Interviewer: The target is a DUF302 domain-containing protein from Blautia: MREKKIPVFAKFDHAKNAKEAGLTLRPTTVVVFGAPKVGTELMQEDQSISLELPLRISIWENETGSTWLAFPRMGRLAERYGLGQHPVTGKMQALLEELVRKAGSIYS

The starting nanobody, numbered sequentially, is: QVQLVESGGGLVQTGDSLRLSCAASGRTFSTYNMGWFRQAPGKERELVAAISSNEEALYYADFAKGRFTISRDNAKNMLYLRMSSLKPEDTAVYYCAATRSPKSRDLESKYSYWGQGTQVTVSS

This is the structural model for those sequences.
Amino acid sequence: MREKKIPVFAKFDHAKNAKEAGLTLRPTTVVVFGAPKVGTELMQEDQSISLELPLRISIWENETGSTWLAFPRMGRLAERYGLGQHPVTGKMQALLEELVRKAGSIYS
Amino acid sequence: QVQLVESGGGLVQTGDSLRLSCAASGRTFSTYNMGWFRQAPGKERELVAAISSNEEALYYADFAKGRFTISRDNAKNMLYLRMSSLKPEDTAVYYCAATRSPKSRDLESKYSYWGQGTQVTVSS
């Protein structure tokens, strides 16, 4: 694992959950992660942003077998709370982009 | 509809970095999902990377992972591909392409609008 230690709080295996409900879904996993010190700074400004935290990345296989990733754009997300210019927002976005690059390398 | 023009190609050395740009004209750029494709001599055109209209969903081909970064600026009607650690195998014509298809965006046949391409040549 990388030297940077980002806690993974949860994984949601949506395909497994769908199967347990009697439905079918191609592989779809959400990884929930965070840095509490960073997220707390945003919530100290506006507790309602807790709806968006901790951050998540979605990873799925599409109908042709290709693996796709999705993650939030923190500037746009935080702007809905009046926090788009908060210094932490840029730090969280940079972290997300790094994790997406690393996840892409790992899954190749 | 949208018109696309690539730029930023050229001759570089192995290990160099290069940034490709794709300028879009037309008022609807922000509604398109975008991709970068490449075609080497004698080979089929292949997807390099794709990005959704809202910038949140990404795809990278295996050869691009860790080396290339796709991004877009919807306010400026620009799509970008930053390429680092370039290899002779990356030599190709690079195309930007647009689609409104929500599915199978890794398939060339889903893309309706194409640029004319920009040549990237990586020497030893």
């Amino acid at each position: 694992m990388r030297e940077k230690k980002i806690p993974v709080f949860a994984k949601f295996d949506h395909a497994k959950n769908a199967k347990e409900a009697g439905l079918t879904l191609r592989p779809t996993t959400v990884v929930v992660f965070g840095a509490p010190k960073v997220g707390t700074e945003l919530m100290q400004e506006d507790q309602s942003i807790s709806l968006e935290l901790p951050l998540r990345i979605s990873i799925w296989e599409n109908e042709t077998g290709s693996t796709w990733l999705a993650f939030p754009r923190m500037g746009r997300l935080a702007e809905r709370y009046g926090l788009g210019q908060h210094p932490v927002t840029g730090k969280m976005q940079a972290l997300l982009e790094e994790l997406v690059r690393k996840a892409g390398s790992i899954y190749s | 509809q949208v018109q696309l023009v690539e730029s930023g190609g050229g001759l570089v050395q192995t290990g160099d970095s290069l940034r490709l740009s794709c300028a879009a004209s037309g008022r609807t750029f922000s509604t398109y999902n975008m991709g970068w494709f490449r075609q080497a001599p004698g080979k089929e055109r292949e997807l390099v990377a794709a990005i959704s209209s809202n910038e949140e969903a990404l795809y990278y081909a295996d050869f691009a992972k860790g080396r290339f970064t796709i991004s877009r600026d919807n306010a400026k009607n620009m799509l970008y591909l930053r390429m680092s650690s370039l290899k002779p195998e990356d030599t190709a014509v690079y195309y930007c392409a647009a689609t409104r298809s929500p599915k199978s965006r890794d398939l060339e046949s889903k893309y309706s609008y194409w640029g004319q391409g920009t040549q990237v040549t990586v020497s030893s």

Designer: Every structure and outcome here is a computed prediction, with no experimental confirmation.

Interviewer: The first trial changes binder Glu56 to Val and Lys103 to Leu. Glu56, in CDR2, packs on target Phe71 and hydrogen-bonds to the Phe71 and Arg73 backbone. Lys103, in CDR3, rests against target Glu63. Any binding benefit?

Designer: None, it's a large predicted liability, with no reliable pose. Both mutations remove a charge near an oppositely charged target residue, but either could be responsible.

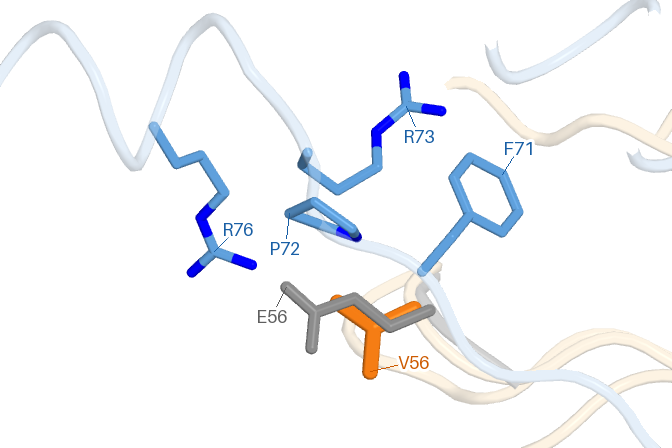
Glu56 to Val near target Phe71, Arg73 and Arg76, with the old side chain gray, the new one orange and target residues blue. Here and below, any dashes link polar atoms that lie close in one sampled model; some don't hold up in repeat predictions, and the text doesn't count them.

Interviewer: Next come Asn54 to Asp, Ser104 to Ala and Asp106 to Thr. Asn54's backbone hydrogen-bonds to target Arg76, Ser104 bonds to Glu63, and Asp106 to Asn62, Thr64 and Ser66. Would this bind less well than the incumbent?

Designer: Yes, less well by prediction, and its placement is uncertain. Disrupting CDR3's hydrogen bonds is a plausible cause, though no mutation is isolated.

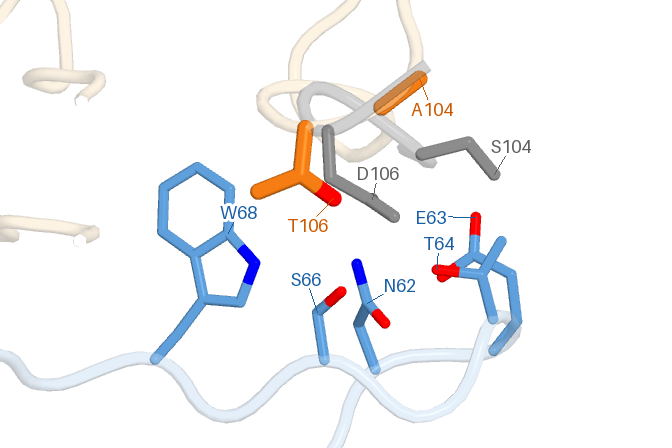
Asp106 to Thr and Ser104 to Ala, overlaid on the earlier pose near target Asn62, Glu63, Thr64 and Ser66.

Interviewer: Would you expect Glu56 to Asp, Lys103 to Glu and Ser104 to Asp to help? The originals touch target Phe71 and Arg73 from CDR2, and Glu63 from CDR3.

Designer: No, they should greatly hinder engagement, and no dependable pose emerges. New acids beside target Glu63 may repel it, and the shorter Asp56 may lose reach.

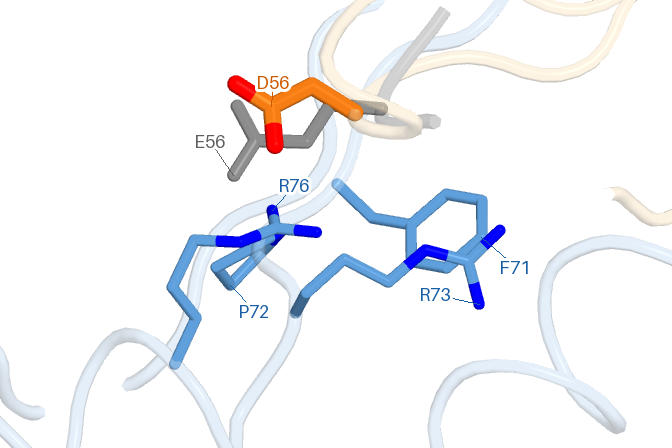
Glu56 to Asp, overlaid on the earlier pose near target Phe71, Arg73 and Arg76.

Interviewer: What does Ser104 to Val alone do to the complex? The serine bonds to target Glu63 through both backbone and side chain.

Designer: It weakens the modelled complex sharply, leaving the pose unresolved. Valine lacks the hydroxyl, and its branching next to the backbone may not suit this loop's shape.

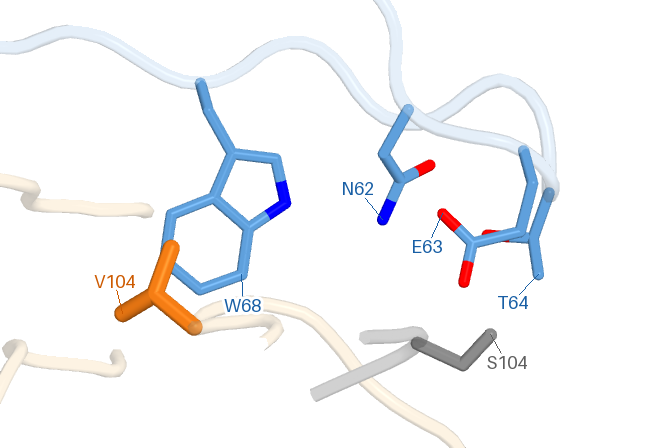
Ser104 to Val, overlaid on the earlier pose near target Asn62, Glu63 and Thr64.

Interviewer: Any benefit from Glu55 to Asp, Tyr59 to Leu and Asp106 to Asn? Glu55 forms salt bridges with target Arg73 and Arg76, Tyr59 packs on Ser66 and Trp68, and Asp106 bonds to Asn62, Thr64 and Ser66.

Designer: None, the predicted loss is large, with no trustworthy pose. Losing Tyr59's ring or Asp106's charge could matter, but the effects can't be separated.

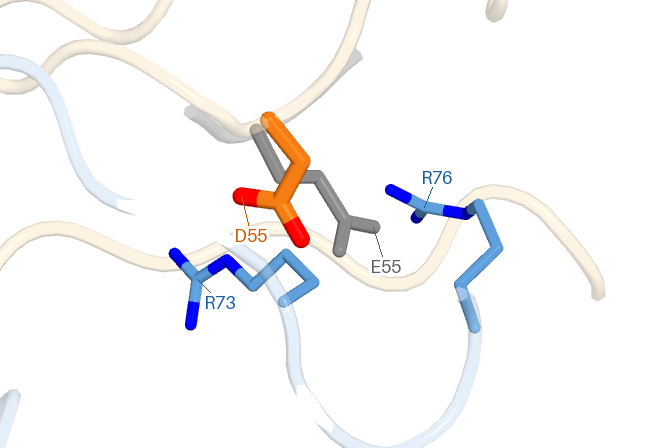
Glu55 to Asp, overlaid on the earlier pose near target Arg73 and Arg76.

Interviewer: Glu55 to Gly replaces the side chain bridging target Arg73 and Arg76. Would that variant bind less well?

Designer: No, it's predicted to bind about as well, though it isn't kept. Gly55 only grazes target Phe71 and Arg73, while binder Glu56 now packs on Arg73. That neighbour may compensate, and these salt bridges seem dispensable here.

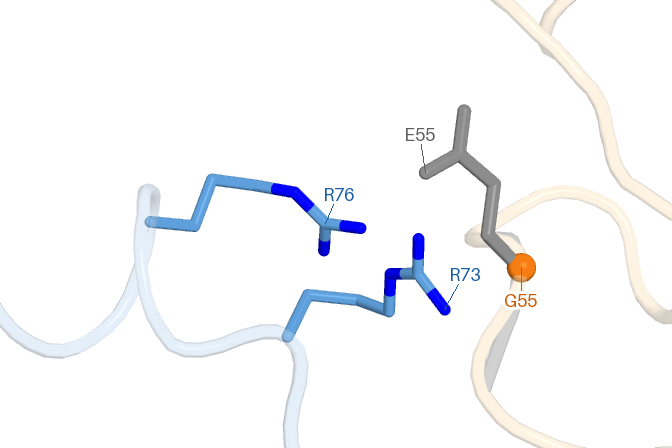
Glu55 to Gly near target Arg73 and Arg76.

Interviewer: Tyr59 lies against target Ser66 and Trp68. Would you expect Tyr59 to Trp to help?

Designer: No, it should hinder engagement, and the pose becomes doubtful. The larger ring may not fit where tyrosine does, so aromatic character alone seems insufficient.

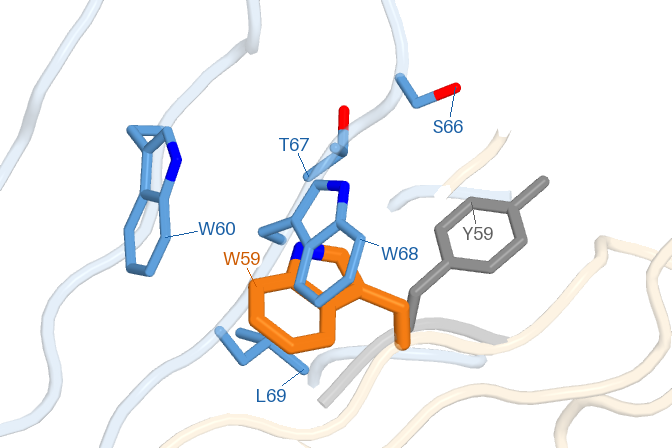
Tyr59 to Trp, overlaid on the earlier pose near target Ser66 and Trp68.

Interviewer: What do Lys103 to Tyr and Ser104 to Val do to the complex? Both original residues contact target Glu63.

Designer: They weaken it greatly in the prediction, which gives no firm placement. Val104 does that alone, so we learn little about Tyr103.

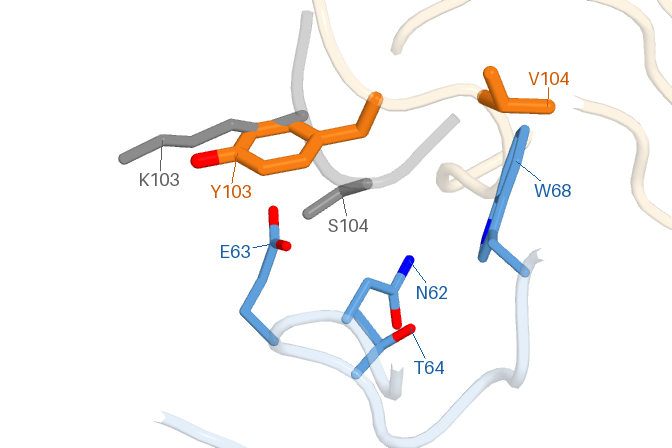
Lys103 to Tyr and Ser104 to Val, overlaid on the earlier pose near target Glu63 and Trp68.

Interviewer: Any benefit from Ala57 to Glu with Asp106 to Tyr? Ala57 brushes target Trp60, Trp68, Leu69 and Ala70, while Asp106 bonds to Asn62, Thr64 and Ser66.

Designer: None, it's a predicted liability. The binder shifts, Tyr106 packs on target Trp60 and Trp68, and Glu57 just skims Phe71. Aromatic packing may not repay the lost hydrogen bonds, or the charge at 57 may be unwelcome near the tryptophans.

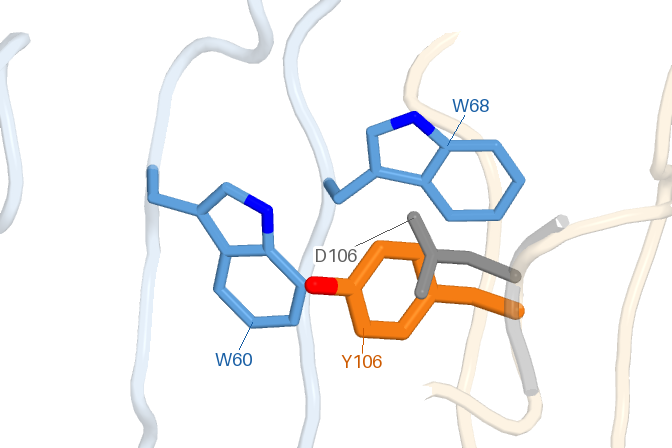
Asp106 to Tyr near target Trp60 and Trp68, with the old binder overlaid on the new pose.

Interviewer: Consider Lys103 to Asn, at the contact with target Glu63, and Asp106 to His, at the bonds to Asn62, Thr64 and Ser66. Would this bind less well?

Designer: Yes, much less well by prediction, with no credible pose. Histidine probably can't reproduce a compact carboxylate's hydrogen bonds, though this pair doesn't isolate it.

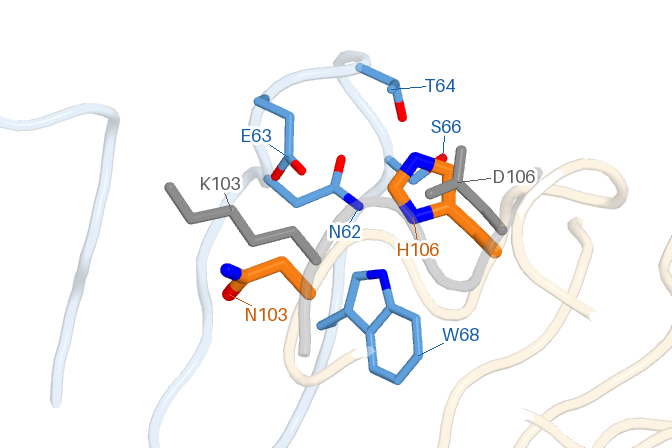
Asp106 to His and Lys103 to Asn, overlaid on the earlier pose near target Asn62, Glu63, Thr64 and Ser66.

Interviewer: Would you expect Lys103 to Asn with Arg105 to Trp to help? The lysine leans on target Glu63, the arginine on Trp68.

Designer: No, predicted engagement seems unaffected, so the incumbent stays. Asn103 hardly reaches Glu63, Trp105 packs on Trp68, and binder Asp106 gains contact with Trp68 too. Neither positive charge looks essential, which points toward His106 as the previous trial's problem.

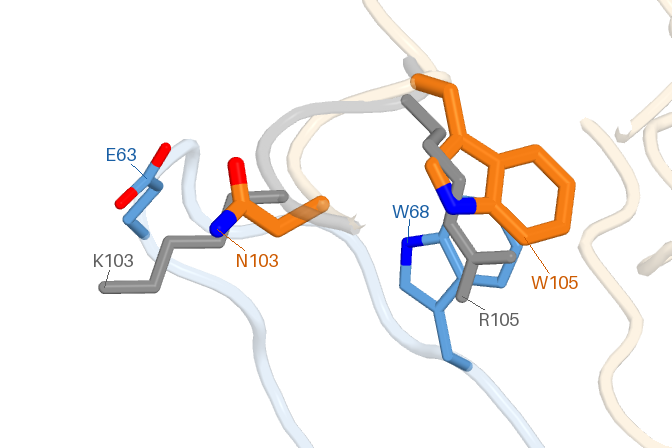
Arg105 to Trp and Lys103 to Asn near target Glu63 and Trp68.

Interviewer: Ser104 still hydrogen-bonds to target Glu63. What does Ser104 to Pro do to the complex?

Designer: It strengthens the predicted complex and becomes the incumbent. Pro104 makes no consistent target contact, and the pose shifts. The backbone of binder Glu56 now pairs with target Arg73 instead of Phe71, and Leu58 with Phe71 instead of Leu69. The contacts don't explain the gain, but proline may hold CDR3 in a useful shape. Valine's penalty therefore probably involves more than the missing hydroxyl.

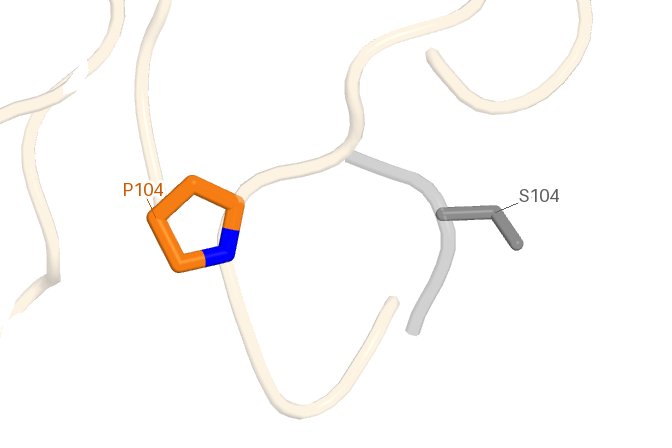
Ser104 to Pro, with the old binder overlaid on the new pose and no target residue close enough to draw.

Interviewer: In this pose, Ala57 lightly touches target Phe71 and Arg73. Any benefit from Ala57 to Val?

Designer: No predicted benefit, no harm, and it isn't kept. Val57 only brushes target Ala70, Phe71 and Arg73, while binder Ala61 gains packing on Trp68 and Tyr59 loses it. The extra bulk apparently has little to press against.

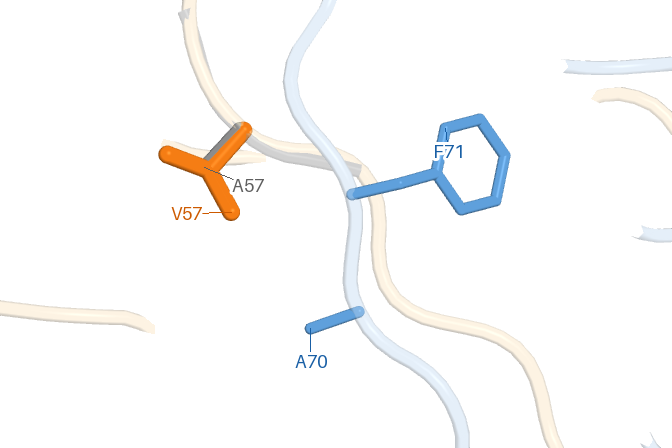
Ala57 to Val near target Ala70 and Phe71.

Interviewer: Now take Glu55 to Asp, Leu58 to Phe and Arg105 to Thr. Glu55 bridges target Arg73 and Arg76, Leu58 pairs with Phe71's backbone and packs on Phe71 and Arg73, and Arg105 grazes Trp68. Would this bind less well?

Designer: No, it's predicted to bind better, and all three carry forward. CDR2 returns to its original backbone pairing, Phe58 with target Leu69 and Glu56 with Phe71. Phe58 packs on Phe71, Asp55 keeps both salt bridges, Glu56 gains one to Arg76, and Thr105 stays marginal. Aromatic packing may favor this alignment, but the trial can't assign credit.

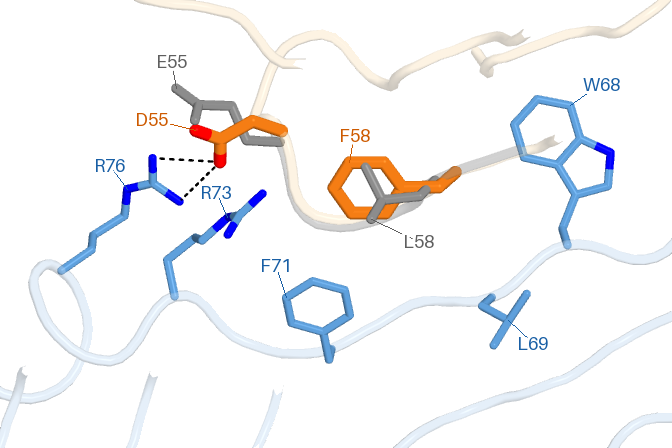
Leu58 to Phe and Glu55 to Asp near target Leu69, Phe71, Arg73 and Arg76, with the old binder overlaid on the new pose.

Interviewer: Ala57 again skims target Trp60, Trp68, Leu69 and Ala70, and Leu107 packs on Thr64. Would you expect Ala57 to Val with Leu107 to Tyr to help?

Designer: Yes, it should help, and this becomes the incumbent. Val57 packs on both target tryptophans, while Tyr107 keeps the Thr64 contact and hydrogen-bonds to Glu63. Binder Phe58 also gains packing on Leu69, and Asp106 on Trp68. Valine now faces a hydrophobic surface it missed in the shifted pose, although the gain could come from either mutation.

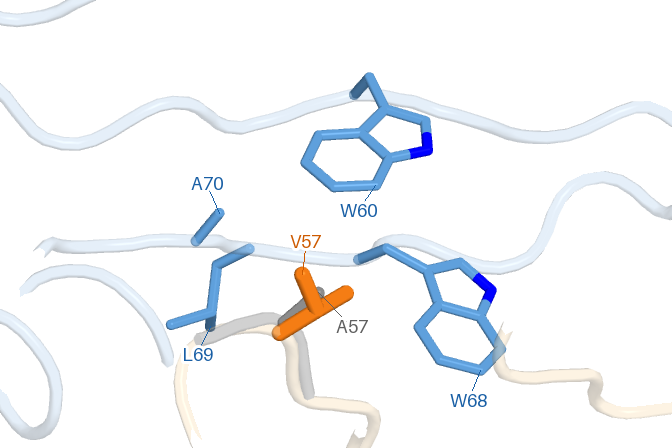
Ala57 to Val near target Trp60, Trp68, Leu69 and Ala70.

Interviewer: What do Asp55 to Trp, Thr105 to Gly and Tyr107 to Ile do to the complex? Asp55 bridges target Arg73 and Arg76, Thr105 brushes Trp68, and Tyr107 engages Glu63 and Thr64.

Designer: They weaken the modelled complex greatly. Trp55 only packs on Arg73, Gly105 remains peripheral, and Ile107 has no lasting contact. Binder Asn54 also loses its bond to Arg76. Since glycine was tolerated at 55 earlier, lost salt bridges may not be the whole story. Tryptophan's bulk, a looser CDR3 or losing Tyr107 could each contribute.

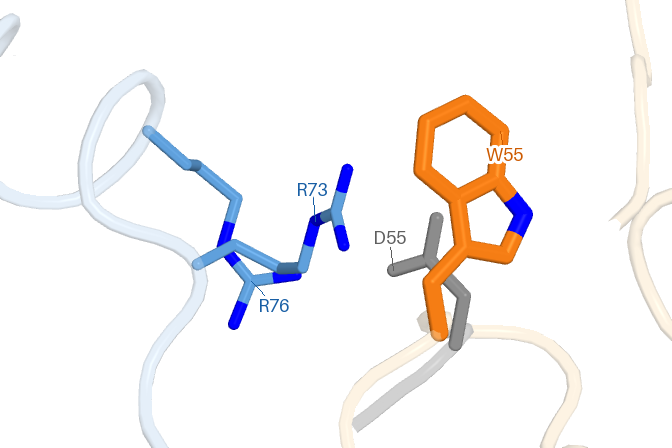
Asp55 to Trp near target Arg73 and Arg76.

Interviewer: In the incumbent, Pro104 packs on target Trp68. Any benefit from Pro104 to Arg?

Designer: None, it's a predicted liability. Arg104 still packs on Trp68 and adds a backbone bond to target Asn62, but binder Tyr107 loses its bond to Glu63 and Asp106 its packing on Trp68. That fits the idea that proline positions its neighbours.

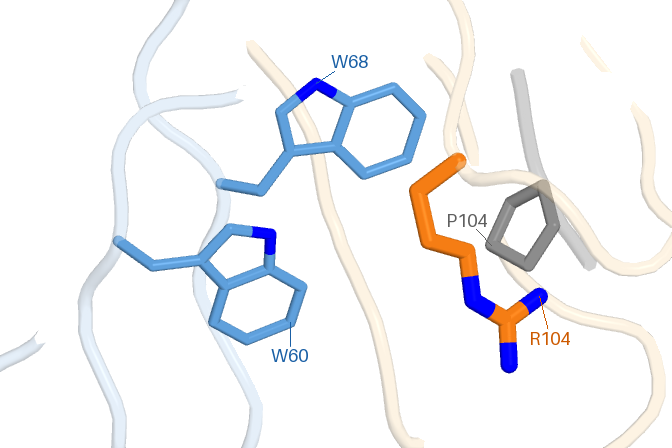
Pro104 to Arg near target Trp60 and Trp68.

Interviewer: Phe58 pairs with target Leu69's backbone and packs on Leu69 and Phe71. Would the Phe58 to Leu variant bind less well?

Designer: Yes, it's predicted to bind far less well. CDR2 slides again, pairing Leu58 with target Phe71 and Glu56 with Arg73, and binder Ala50 loses contact with Trp68. This single reversal suggests the ring holds the alignment in this design, even though the starting nanobody reached that alignment with leucine.

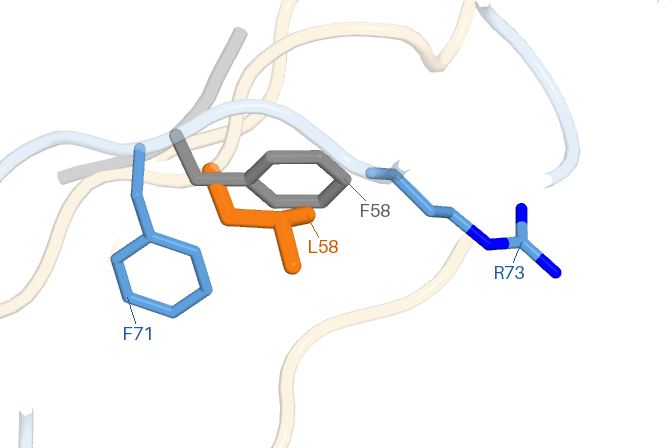
Phe58 to Leu near target Phe71 and Arg73, with the old binder overlaid on the new pose.

Interviewer: Which design is best overall?

Designer: The one carrying Asp55, Val57, Phe58, Pro104, Thr105 and Tyr107. It's predicted to bind far better than the start, with a confidently modelled interface.

Its sequence is: QVQLVESGGGLVQTGDSLRLSCAASGRTFSTYNMGWFRQAPGKERELVAAISSNDEVFYYADFAKGRFTISRDNAKNMLYLRMSSLKPEDTAVYYCAATRSPKPTDYESKYSYWGQGTQVTVSS

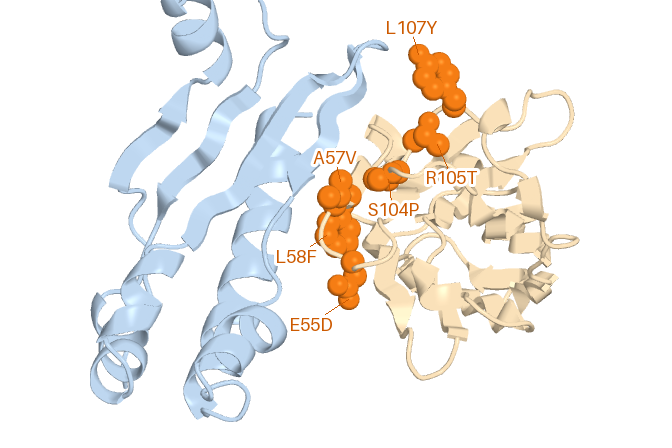
The whole final complex, with the target pale blue, the binder pale orange and side chains that differ from the start as orange spheres.

Interviewer: What does this target want from a binder?

Designer: The predictions favor a CDR2 that pairs its backbone with target Leu69 and Phe71, supported by phenylalanine at binder position 58. They favor covering target Trp68 with Ala50, Val57, Tyr59 and Pro104, and meeting Arg73 and Arg76 with acids at 55 and 56, though 55 shows some tolerance.

In CDR3, they favor proline at 104, probably for shape, aspartate at 106 for target Asn62, Thr64 and Ser66, and tyrosine at 107 for Glu63 and Thr64. Positions 103 and 105 look more permissive.

They argue against valine or arginine at 104, tryptophan at 59, and leucine at 58 in the final design. Replacing Glu56 or Asp106, or adding acids beside target Glu63, also looks risky, though that evidence comes only from combined mutations.